Engineer: The target is an archaeal protein containing a winged helix-turn-helix domain. Where does our 91-residue minibinder sit on it?

Target sequence: MNDIMSLFGDQAGKLWQTLHDRGPLSEQELLSVAHFTEPQLHTAVGWLARENKIRKEQNNFMLGETNLVPMIGKDAGKIWRALEIWGEVDVTSLSRLSRIVEHDVFTAVGWLAREGKIDGAIHNFNEKKVMFWLK

Starting binder: SLLDRYSADDFRRARRILERRIEIYASGEGAEEKRKAYVASLSEEDRELYRRVIYDMIRRELLKVEAEDLLDQVRAMAERFAEFEELAAAQ

The predicted pose of the binder on its target:
Amino acid sequence: MNDIMSLFGDQAGKLWQTLHDRGPLSEQELLSVAHFTEPQLHTAVGWLARENKIRKEQNNFMLGETNLVPMIGKDAGKIWRALEIWGEVDVTSLSRLSRIVEHDVFTAVGWLAREGKIDGAIHNFNEKKVMFWLK
Amino acid sequence: SLLDRYSADDFRRARRILERRIEIYASGEGAEEKRKAYVASLSEEDRELYRRVIYDMIRRELLKVEAEDLLDQVRAMAERFAEFEELAAAQ
């Protein structure tokens, strides 16, 4: 399935289930135990935060009402504006245009995708070969 | 080199598209509808040229721009397009 909505939703579901089953986990534990790649994990965090289902405390992710809105919302606004001006751009270009580190760009993209505001084309998501644009 | 890949005309056409997108973005109300209509008005050839040129220009030239504001940044990049148009024309 190359549809980013389906892919990101599945990744978010996996993250939700992992945290449900195991409780709070750090990013390092999620990468090693749940076998997320960094792009997949950060995108899933943004998606779940938009659903008000994930929070972060002392470097651990856990299920709960999100406390991530101020950070992710600011980043999402910058990414949205960059896409509106430049058009179709890849993740590395978005990071440079917005001056936001790549993992936070993925988080913002997950947030925007959950809002239904972006689409994308995936060549290799785990190698960051993905283009995004506004719907 | 970008001058080996793109002609002066290529840089000029890509700059024109970028500047129109800037104008539409800055117009405020109704900008989303105007953007979609503008993009739909472009030929497939121009859309593809724009996508390729901005990809290369962002990757190679953006770090040389010191603007923090997104709109200032994109306007500075449009000036870089004009510089490359002139360099390509001088070949």

Analyst: It covers target W86, the neighboring E84 and I85, and a helical patch around R96 and L97. All structures and binding outcomes here are computed, not measured, and may be mistaken.

Engineer: Substitutions are always in the binder, and the residues they touch are the target's. Does E32N/V74F improve or worsen binding? E32 grazes E84 and K135, while V74 rests on I85 and W86.

Analyst: It worsens predicted binding greatly. N32 grazes E84 and F74 keeps both partners, but binder Y50 stops packing on W86. The added ring may crowd the interface, though neither substitution is isolated.

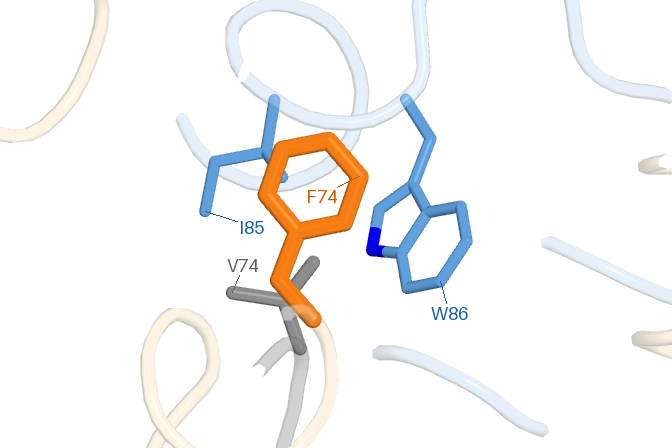
V74F beside target I85 and W86, with the old side chain gray, the new one orange and target residues blue. Throughout, dashed lines are the polar contacts of just the one model drawn; the text goes by what most predictions agree on, which may be fewer bonds.

Engineer: Give me a call on I54F, where isoleucine in helix 3 touches W86: keep, cut, or indifferent?

Analyst: Cut; modelled binding worsens sharply. F54 still meets W86, but binder I58 loses its packing on L97 and Q73 its backbone hydrogen bond there. The ring probably props the surfaces apart.

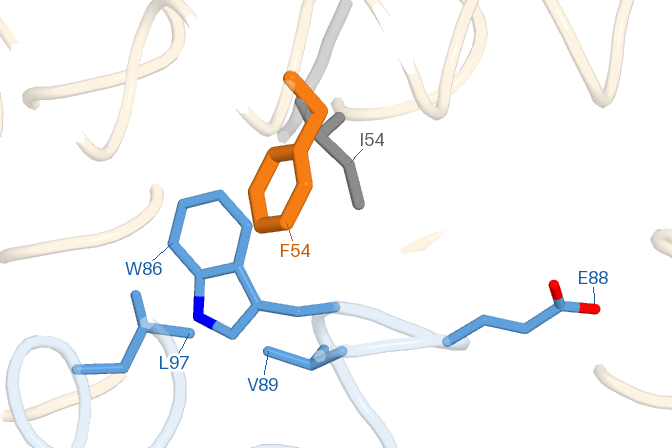
I54F with target W86, E88, V89 and L97.

Engineer: Is R21K/I54M a gain-of-affinity variant? R21 hydrogen-bonds to the backbone of E84 and I85, and I54 contacts W86.

Analyst: No, it greatly reduces predicted affinity. K21 keeps only the E84 bond, and although M54 touches W86, binder Y50 lets go of it. Lysine may be unable to bridge backbone groups as arginine does, but methionine could share the blame.

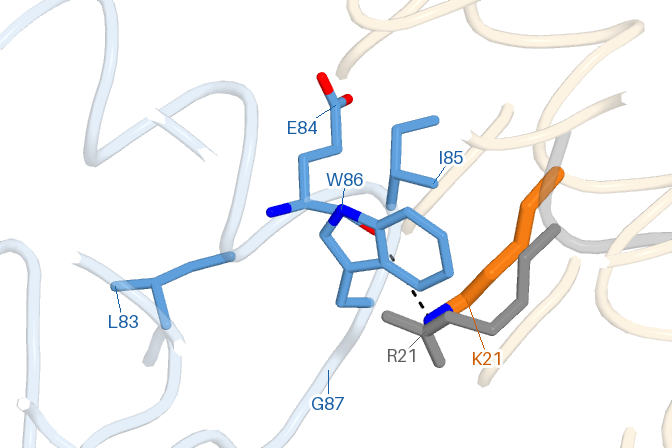
R21K with target E84, I85 and W86.

Engineer: Q73, in helix 4, lies against L97 and bonds to its backbone. Is binding enhanced by Q73F?

Analyst: No, it is predicted to diminish. F73 only brushes R96 and L97, and its ring cannot supply that hydrogen bond. A new salt bridge from binder R35 to E84 apparently fails to compensate.

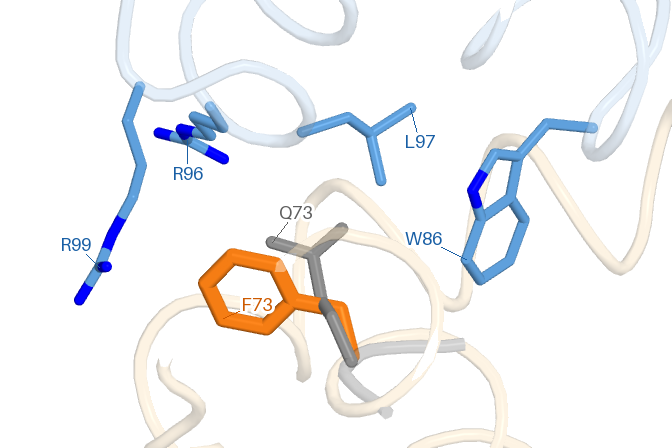
Q73F with target W86, R96, L97 and R99.

Engineer: What happens when the binder carries I54Y/A67Q? I54 sits on W86, and the backbone of loop residue A67 bonds to R99.

Analyst: Binding is expected to deteriorate badly. The binder cannot be placed reliably, so its contacts are unknown. Crowding at 54 would fit the I54F result.

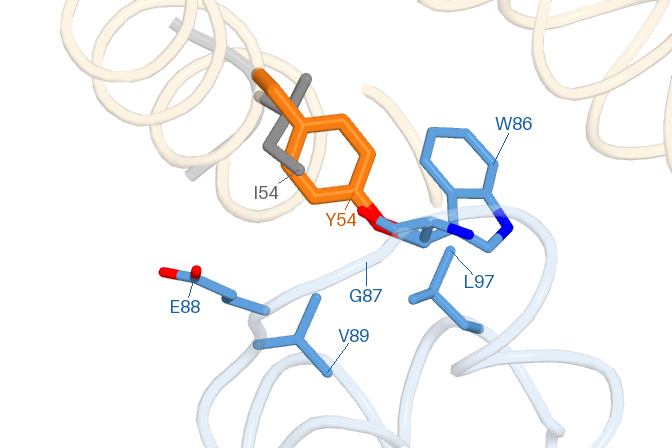
I54Y with target W86, E88, V89 and L97.

Engineer: Does I54A, shortening that same side chain against W86, improve or worsen binding?

Analyst: It improves predicted binding, and this variant becomes the current lead. A54 still touches W86, and binder F81 now reaches it too. A lone methyl probably lets the tryptophan settle among the helices.

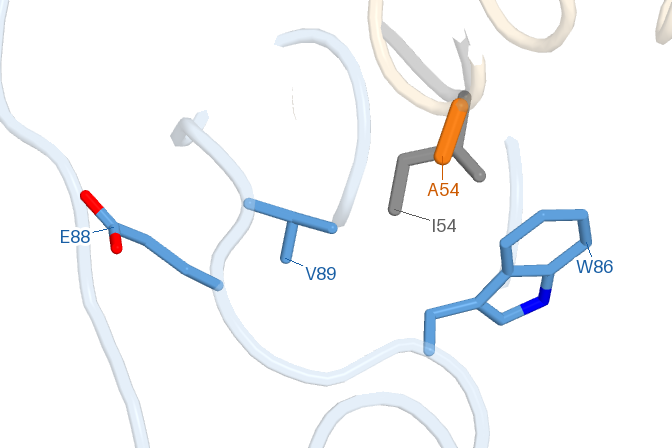
I54A with target W86, E88 and V89.

Engineer: Keep, cut, or indifferent on L18D/L70K? L18 contacts W86, and L70 lies against R81 and I85.

Analyst: Cut; computed binding is far worse, with no dependable placement of the binder. Charges are probably costly where leucines covered nonpolar surface.

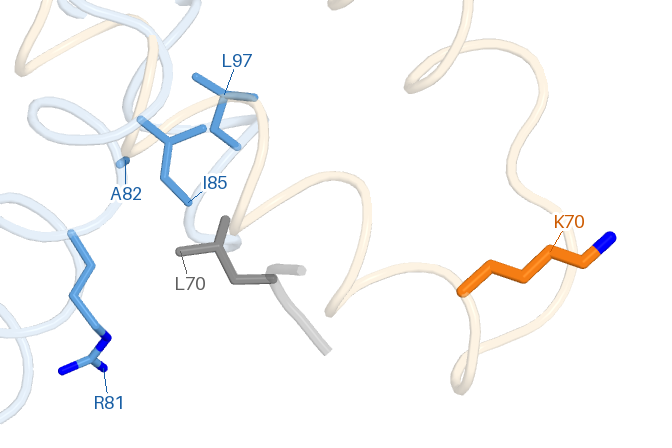
L70K overlaid on the earlier design's pose, with target R81, A82, I85 and L97.

Engineer: Is A54L, replacing the alanine against W86, a gain-of-affinity substitution?

Analyst: No, predicted affinity falls steeply. L54 touches W86 and binder R51 gains a salt bridge to E88, but binder A67 and Q73 lose their hydrogen bonds. Even without a ring, bulk here seems to unseat the neighbors.

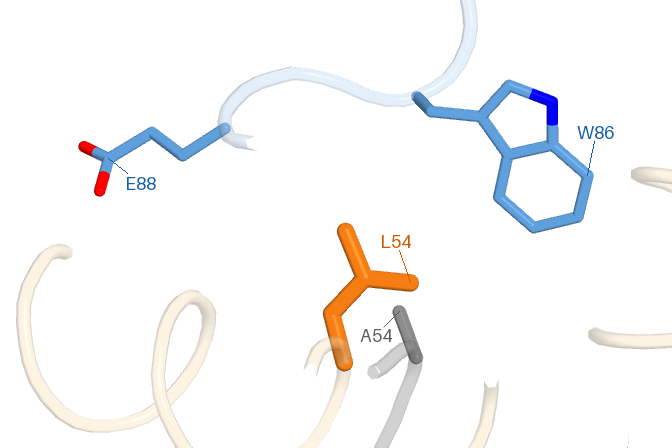
A54L with target W86 and E88.

Engineer: Is binding enhanced by Y25A/L63D? Y25 lies across R81, E84 and I85, while L63 has no lasting partner.

Analyst: Yes, modelled binding is enhanced, and both join I54A in the current lead. A25 touches E84 and makes a backbone hydrogen bond to R81, while D63 forms a salt bridge with R96. A closer fit of helix 1, the charge pairing, or both could be responsible.

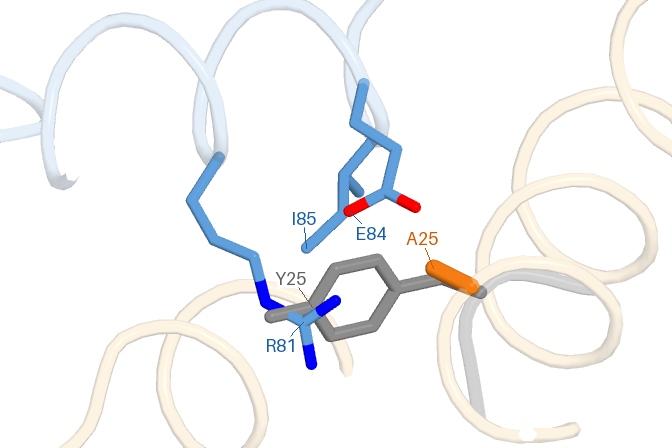
Y25A with target R81, E84 and I85.

Engineer: What happens with R16E, at a helix 1 position lacking consistent target contact?

Analyst: Binding is expected to stay level, so R16 remains. E16 finds no partner either, which probably explains why reversing the charge matters little.

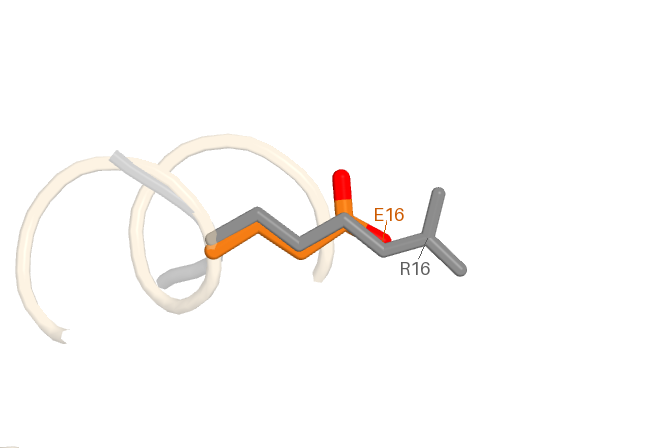
R16E, with no target residue near enough to draw.

Engineer: Does Y55S/R59A improve or worsen binding? Y55 leans on D90, and R59 has a backbone hydrogen bond to R96.

Analyst: Neither; the prediction looks neutral, and the current lead stands. S55 only skims D90, while A59 keeps the bond, which needs no particular side chain. Neither original side chain seems essential.

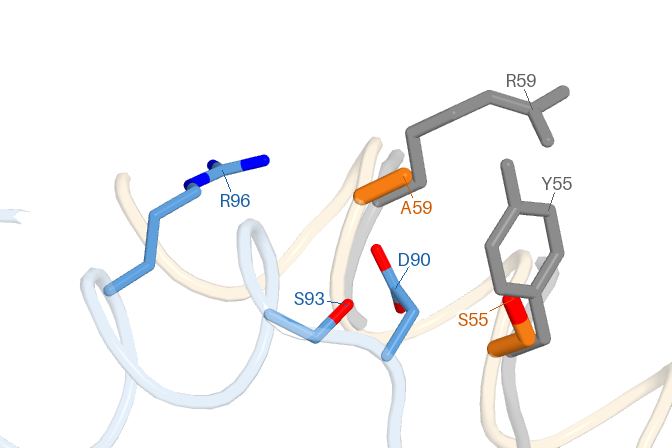
Y55S/R59A with target D90, S93 and R96.

Engineer: What is your call on R21V/A25K? R21 bonds to the E84 and I85 backbone, and A25 contacts R81 and E84.

Analyst: Cut; predicted binding worsens severely. K25 forms a salt bridge with E84, but V21 hardly reaches I85, and the binder shifts. Losing arginine's hydrogen bonds is a plausible cause, as is added bulk at 25.

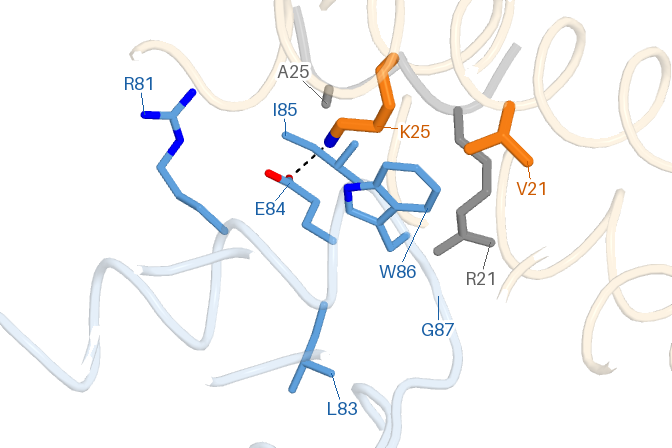
R21V/A25K with target R81, E84, I85 and W86.

Engineer: Does I58F/D63L gain affinity? I58 nestles against W86, S93 and L97, and D63 pairs with R96.

Analyst: No, computed affinity drops heavily. F58 retains only W86, L63 touches R96 without a salt bridge, and binder A54 loses W86. The ring may fit poorly, though the lost charge could also matter.

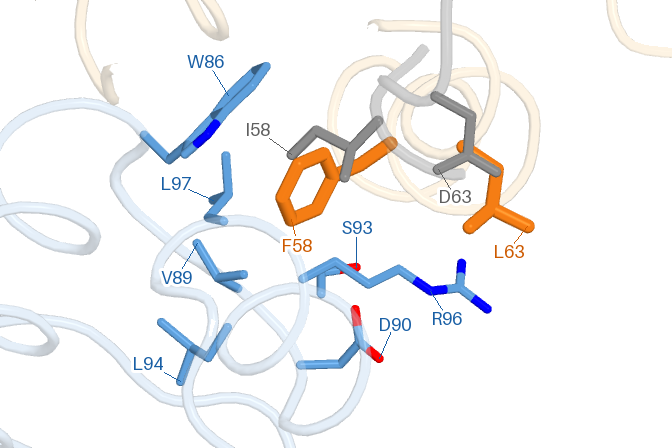
I58F/D63L with target W86, S93, R96 and L97.

Engineer: Is binding enhanced by A31R/I58Y? A31 just brushes E84, and I58 has those same partners.

Analyst: No, predicted binding is diminished. R31 pairs with E84 but approaches the positive R81. Y58 meets V89 and bonds to the W86 backbone, while binder R21 loses its backbone bonds. The new contacts may come at the expense of better ones.

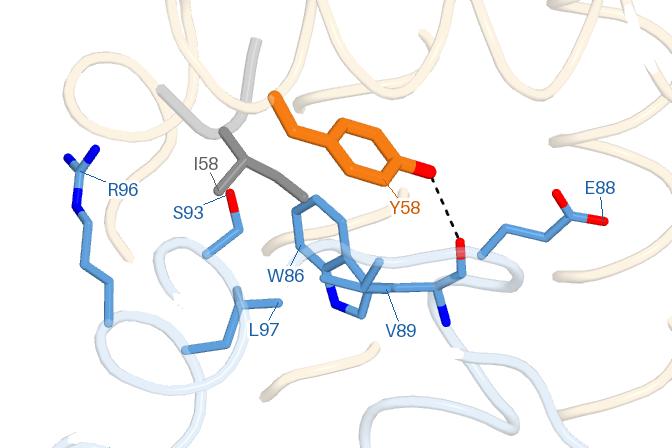
I58Y with target W86, V89, S93 and L97.

Engineer: What happens with I58S, replacing the isoleucine against W86, S93 and L97?

Analyst: Binding probably stays level, by the prediction, so I58 remains. S58 touches W86 and hydrogen-bonds to S93, perhaps offsetting the lost L97 packing.

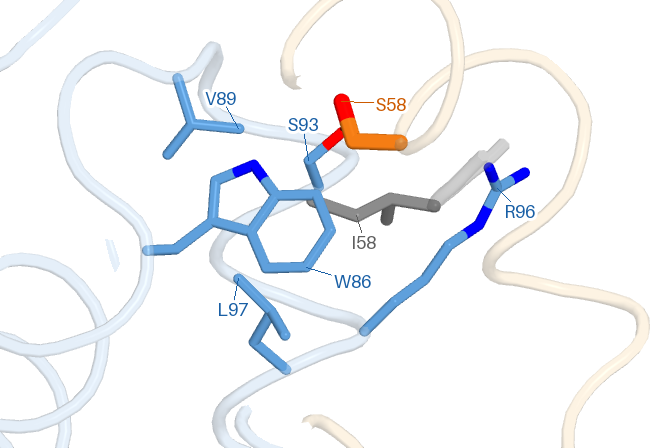
I58S with target W86, S93, R96 and L97.

Engineer: Does L18H/L70E improve or worsen binding? L18 meets W86, and L70 covers R81, A82 and I85.

Analyst: It worsens modelled binding drastically, leaving no trustworthy arrangement of the complex. Together with L18D/L70K, this suggests that at least one of these positions needs a nonpolar side chain.

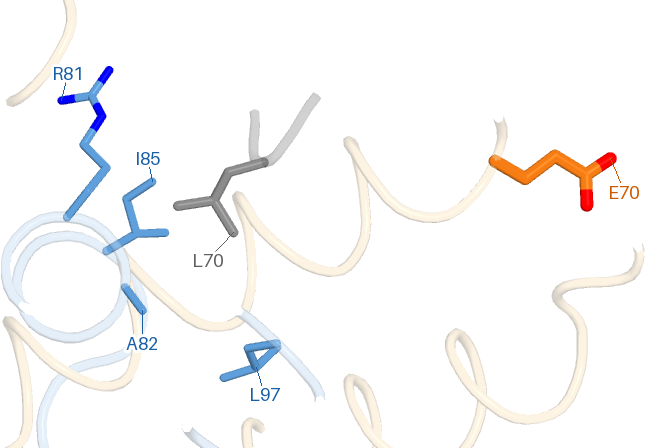
L70E overlaid on the earlier design's pose, with target R81, A82, I85 and L97.

Engineer: Keep, cut, or indifferent on Y55L/V74G? Y55 rests on D90, and V74 on I85 and W86.

Analyst: Keep; predicted binding improves, and both enter the current lead. L55 packs against V89 and M131, G74 only grazes W86, and binder R59 gains a salt bridge to D90. Leucine plausibly suits that nonpolar patch and glycine may make room, but their shares cannot be separated.

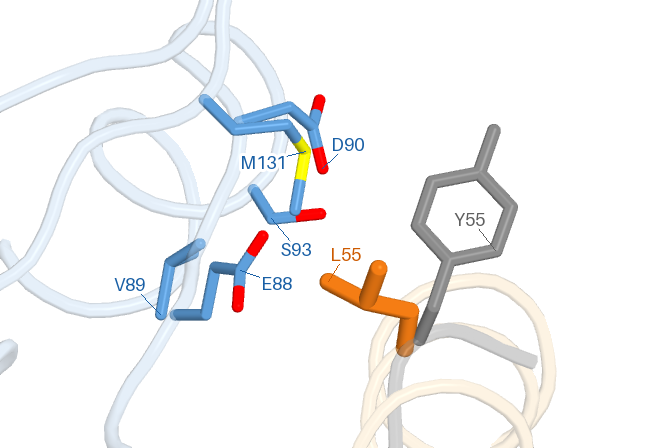
Y55L with target V89, D90 and M131.

Engineer: Is A25W/Q73V a gain-of-affinity variant? A25 contacts R81 and E84, and Q73 bonds to the L97 backbone.

Analyst: No, it reduces predicted affinity. W25 spreads over R81, E84 and I85 and hydrogen-bonds to E84, but V73 scarcely reaches L97. As with Q73F, losing glutamine may hurt, and so may bulk at 25.

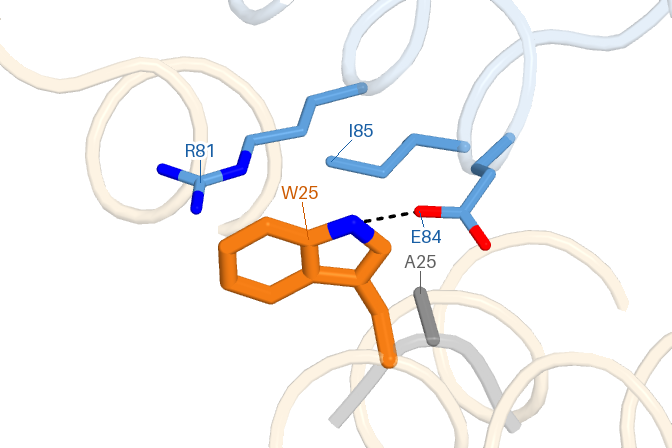
A25W with target R81, E84 and I85.

Engineer: Is binding enhanced by R59A/F81I? R59 engages D90 and R96, and binder F81 touches W86.

Analyst: No, computed binding is essentially unaltered, so neither is kept. A59 merely brushes R96, and I81 has no stable partner. The contacts do not explain why these losses cost so little.

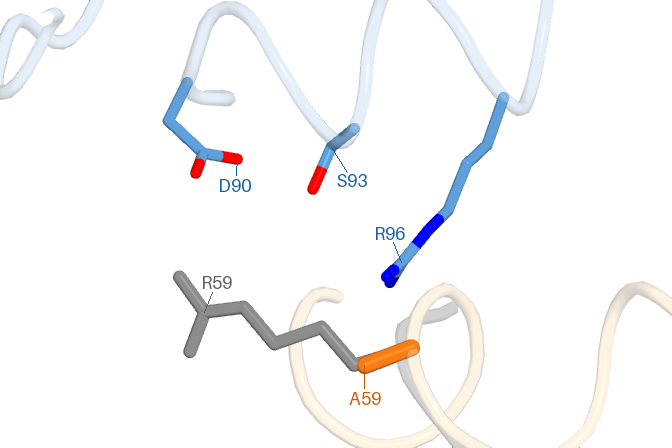
R59A with target D90, S93 and R96.

Engineer: Which variant ranks highest overall?

Analyst: Y25A/I54A/Y55L/L63D/V74G, which is predicted to bind far better than the start and has a confidently modelled interface.

Its sequence: SLLDRYSADDFRRARRILERRIEIAASGEGAEEKRKAYVASLSEEDRELYRRVALDMIRRELDKVEAEDLLDQGRAMAERFAEFEELAAAQ

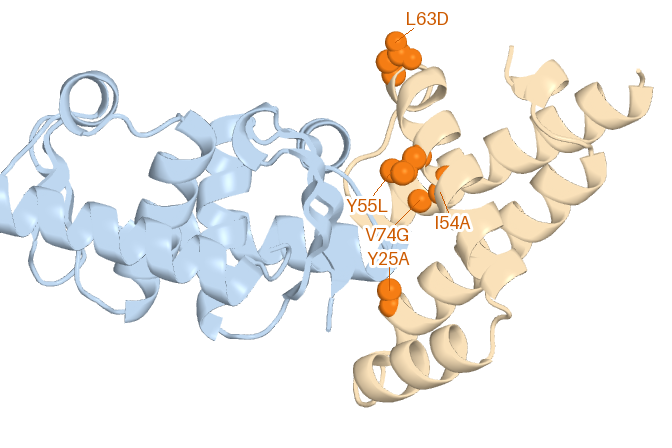
The whole final complex, with the target pale blue, the binder pale orange and side chains that differ from the start as orange spheres.

Engineer: What does this target want from a binder?

Analyst: The predictions favor a roomy, nonpolar cradle for target W86, lined by binder L18, Y50, A54, I58 and M77. The clearest lesson is to keep position 54 small: alanine beats isoleucine, while leucine and phenylalanine fare far worse. Around that cradle, they favor binder R21 and Q73 for hydrogen bonds to the target's backbone, and leucine at 70 against target R81.

Small residues at binder positions 25 and 74, leucine at 55 and aspartate at 63 are favored only as parts of pairs, and the D63 salt bridge does not persist in the final model. Binder positions 16, 59 and 81 look tolerant, and 58 accepts serine. The predictions argue against bulk at 54 and, on the evidence of paired substitutions, against aromatic rings at 58 or 74 and polar replacements for the leucines at 18 and 70.